# A nanobody against a TNase-like domain-containing protein

Our target is a TNase-like domain-containing protein from Bacillaceae.

Target sequence: MKLTGATETGRIPARLVETIDGDTIKVMVMGKIETVRYLLIDTPESKKPGLCIQPYAREAAIRNENLVKGGPLSLEFEQGNTKDSYGRLLAYVYVDGQSVQEKLLLEGLARVAYIINQPYKYLLEYQSDERMAKEDKRKIWSRPGYVTSRGFNGCGM

Starting nanobody sequence: EVQLVESGGGVVQPGGSLRLSCAASGFTFSRYRMYWYRQAAGIERELIAYILYFGDTEYVDSVKGRFTISRDNSENTMYLQMNSLRAEDTGLYYCARTELGYLVMGLGPSDIDHWGQGTLVTVSS

Folding the sequences together gives this model.
Amino acid sequence: MKLTGATETGRIPARLVETIDGDTIKVMVMGKIETVRYLLIDTPESKKPGLCIQPYAREAAIRNENLVKGGPLSLEFEQGNTKDSYGRLLAYVYVDGQSVQEKLLLEGLARVAYIINQPYKYLLEYQSDERMAKEDKRKIWSRPGYVTSRGFNGCGM
Amino acid sequence: EVQLVESGGGVVQPGGSLRLSCAASGFTFSRYRMYWYRQAAGIERELIAYILYFGDTEYVDSVKGRFTISRDNSENTMYLQMNSLRAEDTGLYYCARTELGYLVMGLGPSDIDHWGQGTLVTVSS
Repeated sequence: MKLTGATETGRIPARLVETIDGDTIKVMVMGKIETVRYLLIDTPESKKPGLCIQPYAREAAIRNENLVKGGPLSLEFEQGNTKDSYGRLLAYVYVDGQSVQEKLLLEGLARVAYIINQPYKYLLEYQSDERMAKEDKRKIWSRPGYVTSRGFNGCGM
Repeated sequence: EVQLVESGGGVVQPGGSLRLSCAASGFTFSRYRMYWYRQAAGIERELIAYILYFGDTEYVDSVKGRFTISRDNSENTMYLQMNSLRAEDTGLYYCARTELGYLVMGLGPSDIDHWGQGTLVTVSS
């Protein structure tokens, strides 16, 4: 991928409607209310009935909310992969021009995930952020065996 | 205090080479992405290359294959090896960094929190 990623011409303004969890929000964008699922990351989950609360799920959700409420919101899409099978927009998310995904990865609240249809503009950047958090054993990475290639293994209760 | 000091600029003929250095102090260099920008007369600073925490690199098309960015974290120094220089490479070359933590780096000048003073490269025809 060339240095043509993260261009301001590729970012579309959006307005926050509500936060869903650590990697999912609802926005008003281009005159429509859409659910946005963050590209290339996965955060621990807390809200499915009958499932346990995964460690750091509430912290990831709170952190995401604080980030996306902190300034102007915008979205950037990857070519050819703009919605998932549930109809959610797949996007890179920016607040005041700064990546929400990278902040969550650096803070140890997300893992790199869902690398399906390469290339992705920011995969190297995200993987480097994840590696920094992992080497520092930040949050999700402080629990041995918790982060796996398939998600988050275990419950906080 | 964060300081970035560029060196290695000079006058060179087309087709020549230069190696720029950026000496960093006042922060934990290995935990930051580092950037090279250049500025030709009358033009905004443009990003030309960057290097990630663990050494992965990216370049704009106009310099790809001719320029190589590298870093030596033990020396707190970033480098730009410039080969096959052209007249359009003339300009002031800046090293730059952006803030660490939940503040995330972009590619535009507004994402930069510290600039060096610049080192001049002149490619004379």

All the structures and binding effects here are inferred by computation, not observed in experiments.

## CDR3 and its neighbours

Our first mutant is L100P+L107Y, both in the binder's CDR3, numbering sequentially along each chain. For binding to the target, this pair is predicted to be beneficial. L100 has no stable contact, while the proline grazes target L106, and position 107 trades a faint touch on target A6 for one on E125. The pose also shifts: binder Y50 gains a hydrogen bond to target K2, and binder Y102 and L103 settle against target G97 and E125, respectively. Perhaps the loop is reshaped, though we cannot credit either substitution alone. This mutant becomes the current lead.

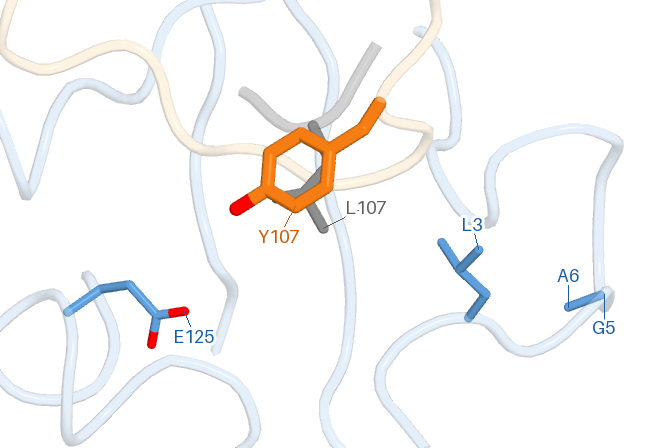
L107Y near target L3, G5, A6 and E125, with the old side chain gray, the new one orange and target residues blue. Each close-up shows one of several predicted models, with close polar atoms joined by dashes; some don't hold up in repeat predictions, and the text doesn't count them.

When R31E+L103Y is applied, contact with the target is expected to weaken sharply. In CDR1, R31 forms a salt bridge with target D136, which a negatively charged glutamate cannot keep. In CDR3, L103 nestles among target Y94, S99, E102, Y122 and E125, whereas tyrosine keeps only the packing against E102, and the pose moves. Either loss could contribute.

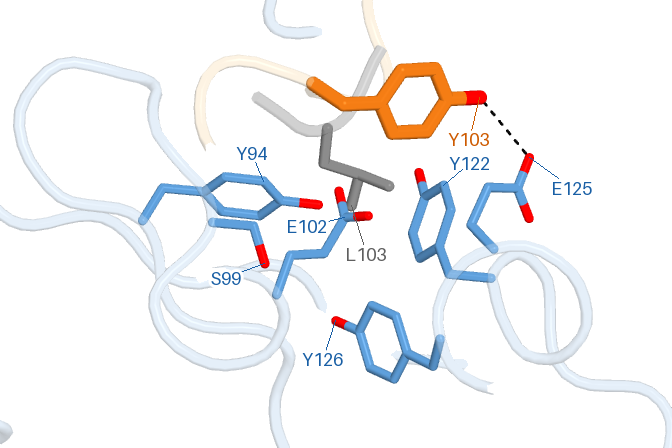
L103Y among target Y94, S99, E102, Y122, E125 and Y126.

L103P alone is computed to be unfavorable for binding. Of the leucine's target partners, proline retains only Y94. The backbone hydrogen bond to target E102 goes too, consistent with proline having no amide hydrogen to donate. New contacts from binder P100 and G101 apparently fail to compensate.

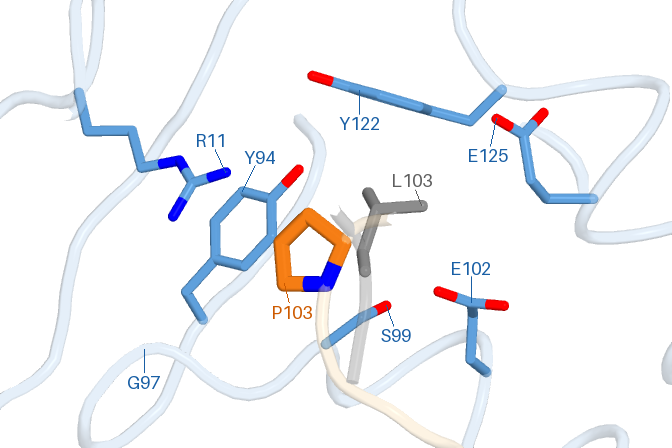
L103P with nearby target residues, including Y94, E102 and Y122.

Over in CDR2, E58Q has a predicted affinity about level with the current lead. The glutamate rests against target K2, while the glutamine just brushes target L124. Binder Y50 loses its hydrogen bond to K2, and binder G101 gains a backbone one with target S99. The charge at 58 seems to matter little, and we keep the glutamate.

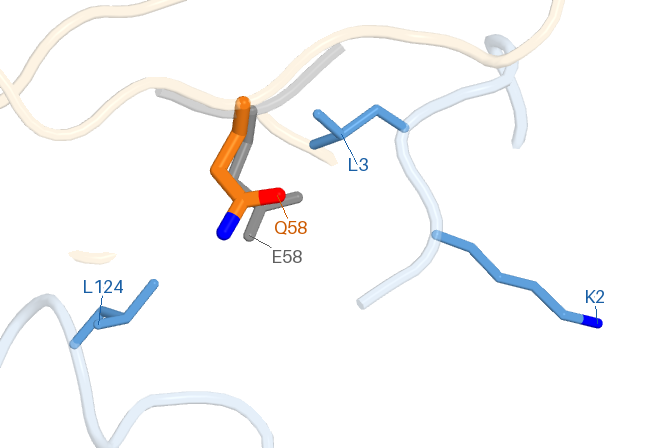
E58Q beside target K2, L3 and L124.

R31Y+L103P greatly weakens modelled binding. Tyrosine at 31 still lies against target M132, but offers D136 a hydrogen bond in place of a salt bridge. Proline again keeps only target Y94. Since the drop exceeds that of L103P alone, we can infer that R31 is worth having, probably for its charge.

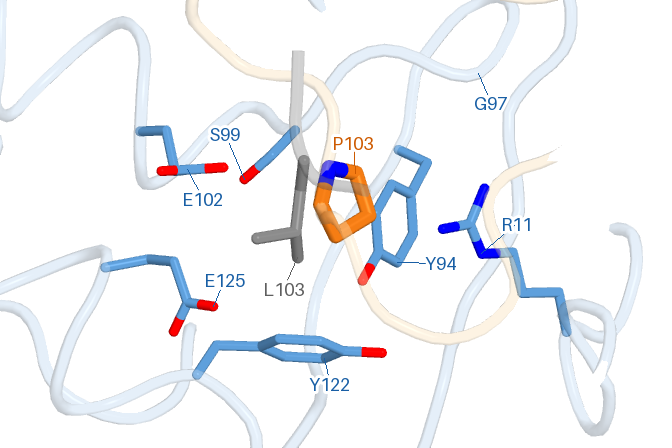
L103P, from the R31Y+L103P mutant, near target Y94, S99, E102 and Y122.

## CDR1, CDR2 and the target's helices

Now take R33N, in CDR1. For binding, it is predicted to be very harmful. The arginine forms salt bridges with target E102 and D129 and leans on E125, all acidic residues in helices. With asparagine, the nanobody cannot be placed reliably, so we have no new contacts to read. A short, neutral side chain presumably lacks both the reach and the charge for this patch.

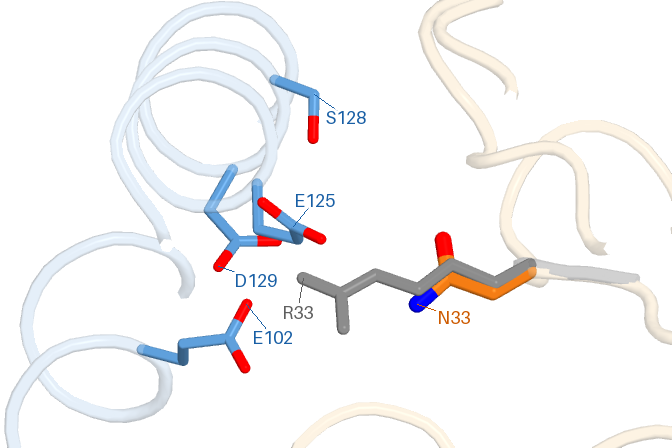
R33N laid onto the current lead's pose, near target E102, E125, S128 and D129.

With R33N+Y102T, the modelled hold on the target weakens severely. Along with the arginine, we remove a CDR3 ring that rests on target loop residues G97 and Q98, and again no trustworthy pose emerges. R33N does that much by itself, so we learn little about threonine at 102.

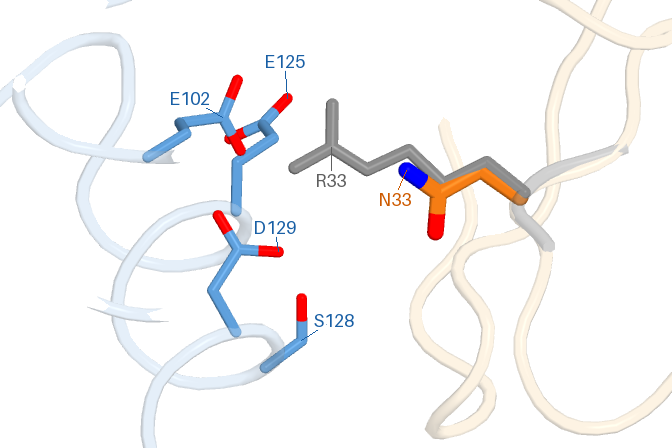
R33N, from the R33N+Y102T mutant, overlaid on the current lead's pose beside target E102, E125, S128 and D129.

F54T, in CDR2, is predicted to be unfavorable for binding. The phenylalanine spreads across target S128, R131, M132 and E135, along one helix, while threonine reaches only the first two. The pose shifts, and binder Y53 leaves target L106 and swaps its hydrogen bond from D129 to E135. The ring may both cover the helix and help position its neighbour.

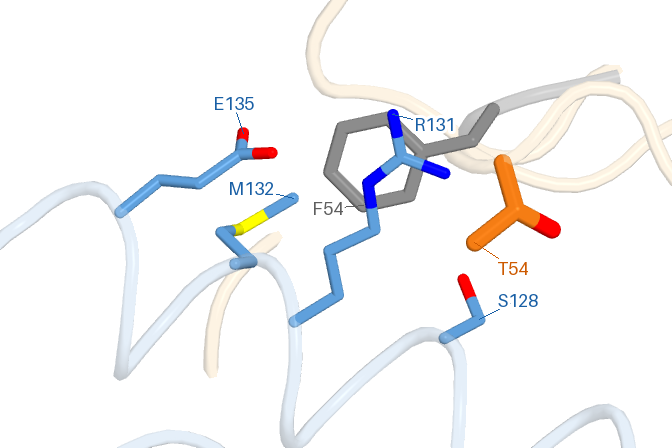
F54T against target S128, R131, M132 and E135.

For Y53F+M105G, computed affinity shows no real departure from the current lead. Phenylalanine at 53 preserves the packing against target L106, S128, D129 and M132, giving up the hydrogen bond to D129. In CDR3, the methionine's contacts with target R11 and Y122 give way to a glycine backbone hydrogen bond to R11. The ring at 53 may matter more than its hydroxyl, although the two substitutions could offset each other. Neither is carried forward.

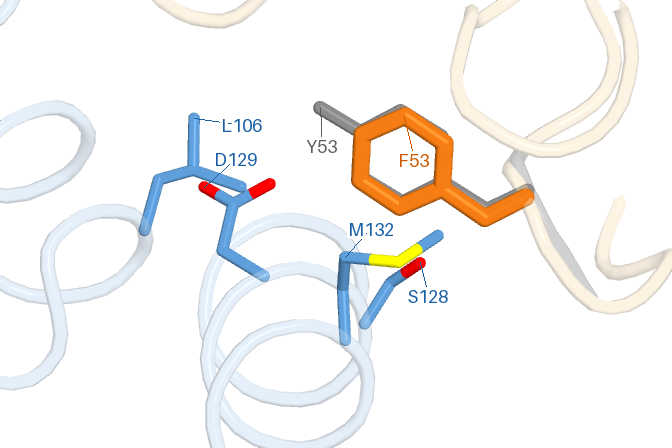
Y53F beside target L106, S128, D129 and M132.

R33F drastically weakens predicted binding. The arginine's salt bridges to target E102 and D129 are no longer possible, and the complex has no dependable pose. A large hydrophobic ring thus fares as poorly as a small amide, which suggests that bulk cannot stand in for positive charge here.

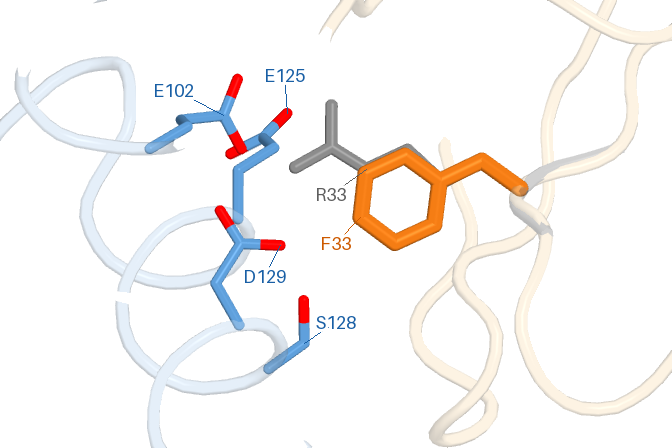
R33F superimposed on the current lead's pose, near target E102, E125, S128 and D129.

## CDR3 and the surface around target E125

We return to CDR3 with V104S+Y107L, which is expected to benefit binding. V104 has no lasting contact, but serine hydrogen-bonds to target E125 through both backbone and side chain. Position 107, a leucine once more, gives up its faint touch on E125. Around them, binder R33 adds a salt bridge to E125, binder G101 pairs with the backbone of target S99, and binder L103 reaches target Y126, although binder Y50 loses its hydrogen bonds to K2 and E125.

A small hydrogen-bond donor beside a carboxylate is an appealing explanation, but we never see the serine substitution alone. This mutant, which still carries P100, becomes the current lead.

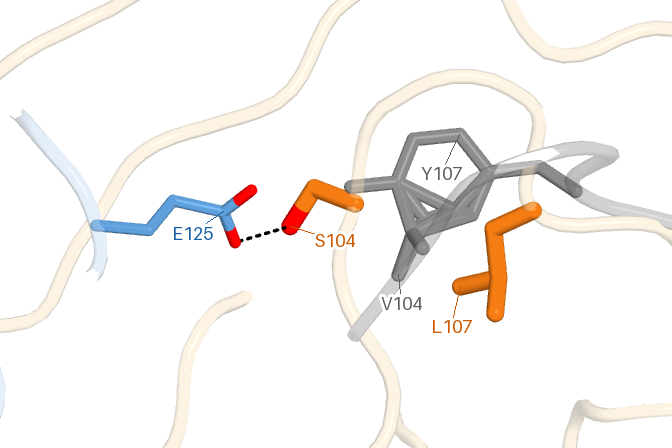
V104S and Y107L with target E125.

When F54L+G101T is applied, contact with the target is predicted to fall off steeply. In the current lead, F54 covers the target helix around M132 and G101 bonds to the backbone of target S99. The mutant's placement is too uncertain to interpret. Leucine may cover the helix less well, or threonine may crowd a close backbone approach, and we cannot separate the two.

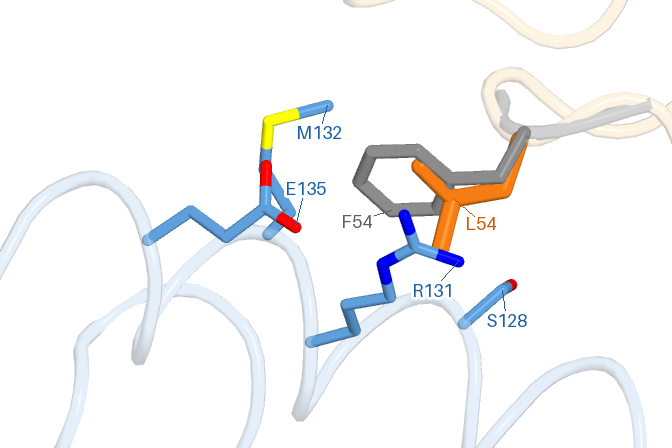
F54L laid onto the current lead's pose, by target S128, R131, M132 and E135.

L103Y+S104G is modelled as unfavorable for binding. Tyrosine keeps target Y94 and Y122 and hydrogen-bonds to R11, but lets go of S99, E102, E125 and Y126. Glycine merely skims target E125, without the serine's hydrogen bonds, and binder R33 loses its salt bridge there as well. A looser grip around E125 is a plausible cause.

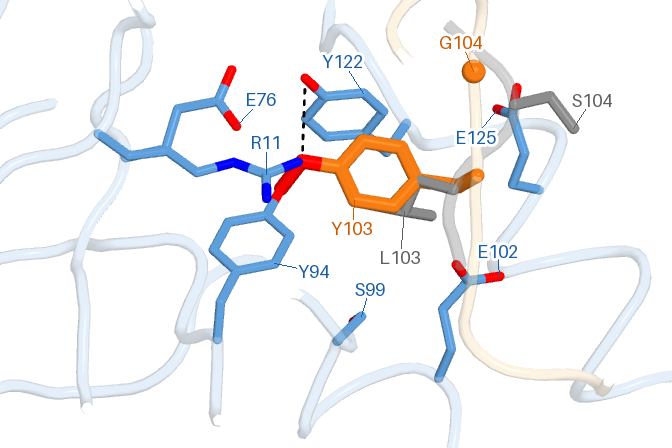
L103Y+S104G amid target residues including R11, Y94, E102, Y122 and E125.

## Along the target helix from L124 to D136

For D56Y, in CDR2, predicted affinity declines far below the current lead. The aspartate lightly touches target L124, and the tyrosine just as lightly touches S128 and R131. Elsewhere, binder R33 loses its salt bridge to target E125, and binder F54 and Y102 lose some packing, while binder Y50 regains its bond to E125. These modest changes do not readily explain so large a drop.

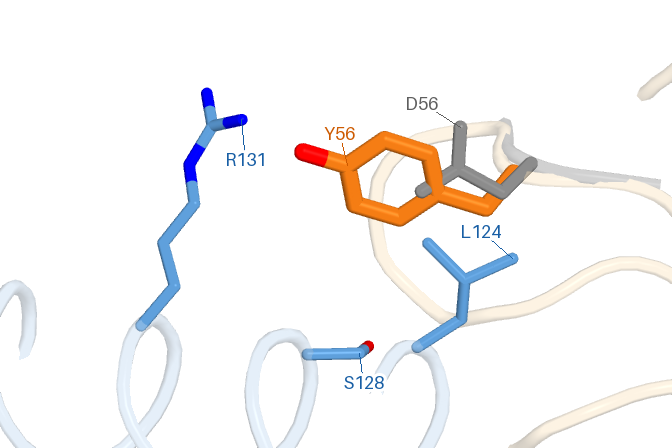
D56Y near target L124, S128 and R131.

F54W greatly weakens computed binding. Tryptophan still meets target R131, M132 and E135, though not S128. Farther off, target E125 loses its bonds to binder S104 and R33 and picks up one from binder Y50. The larger ring may disturb how the whole nanobody sits. With threonine also falling short, position 54 seems to call for a particular size and shape.

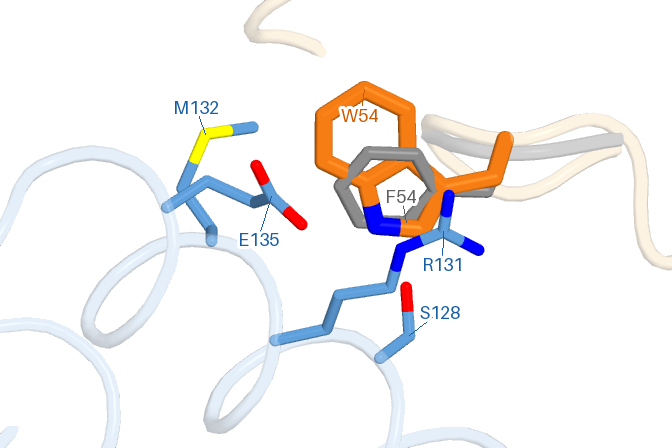
F54W against target S128, R131, M132 and E135.

For binding to the target, R33K in CDR1 is predicted to be beneficial. Arginine forms salt bridges with target E102, E125 and D129. Lysine keeps the first two and lies against E125, while binder L52 and F54 shed contacts with target L124 and S128, respectively. Retaining the charge probably sets lysine apart from asparagine and phenylalanine, but the contacts do not explain its advantage over arginine. We carry this substitution forward.

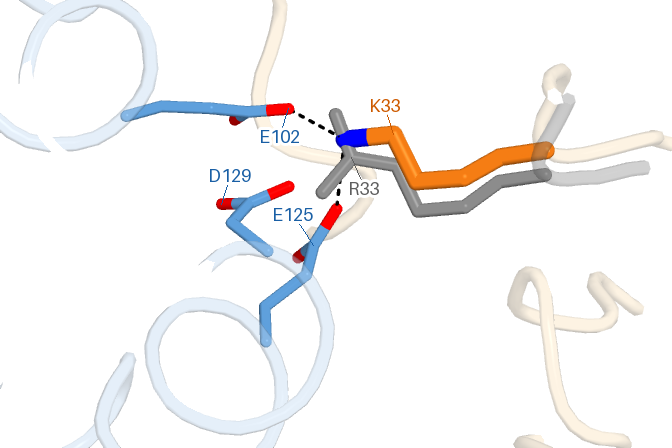
R33K facing target E102, E125 and D129.

## The interface as a whole

The best design overall is R33K+L100P+V104S relative to the start, with position 107 back at leucine. It is predicted to bind far better than the starting nanobody, and its interface is modelled with confidence.

Final sequence: EVQLVESGGGVVQPGGSLRLSCAASGFTFSRYKMYWYRQAAGIERELIAYILYFGDTEYVDSVKGRFTISRDNSENTMYLQMNSLRAEDTGLYYCARTEPGYLSMGLGPSDIDHWGQGTLVTVSS

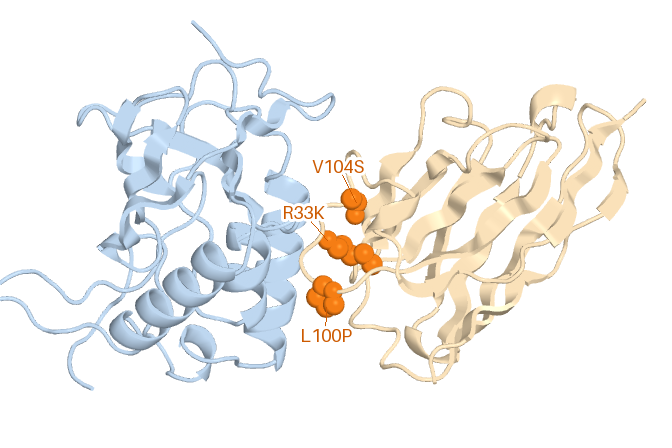
The final complex, with the target pale blue, the binder pale orange and side chains that differ from the start as orange spheres.

So what does this target want? The predictions favor positive charge in CDR1: lysine ahead of arginine at 33, facing target E102 and E125, and arginine at 31, facing D136. In CDR2 they favor aromatic rings on the target helix around M132, with phenylalanine at 54 and tyrosine, or perhaps phenylalanine, at 53.

In CDR3 they favor leucine at 103, tucked among target Y94, Y122 and Y126. Evidence from paired substitutions also supports proline at 100, glycine at 101 against the backbone of target S99, and serine at 104 bonding to target E125.

The predictions argue against neutral residues at 33, giving up the charge at 31, a much smaller or larger side chain at 54, tyrosine at 56, and proline or probably tyrosine at 103. Here, matching the target's charge and shape appears to count for more than adding bulk.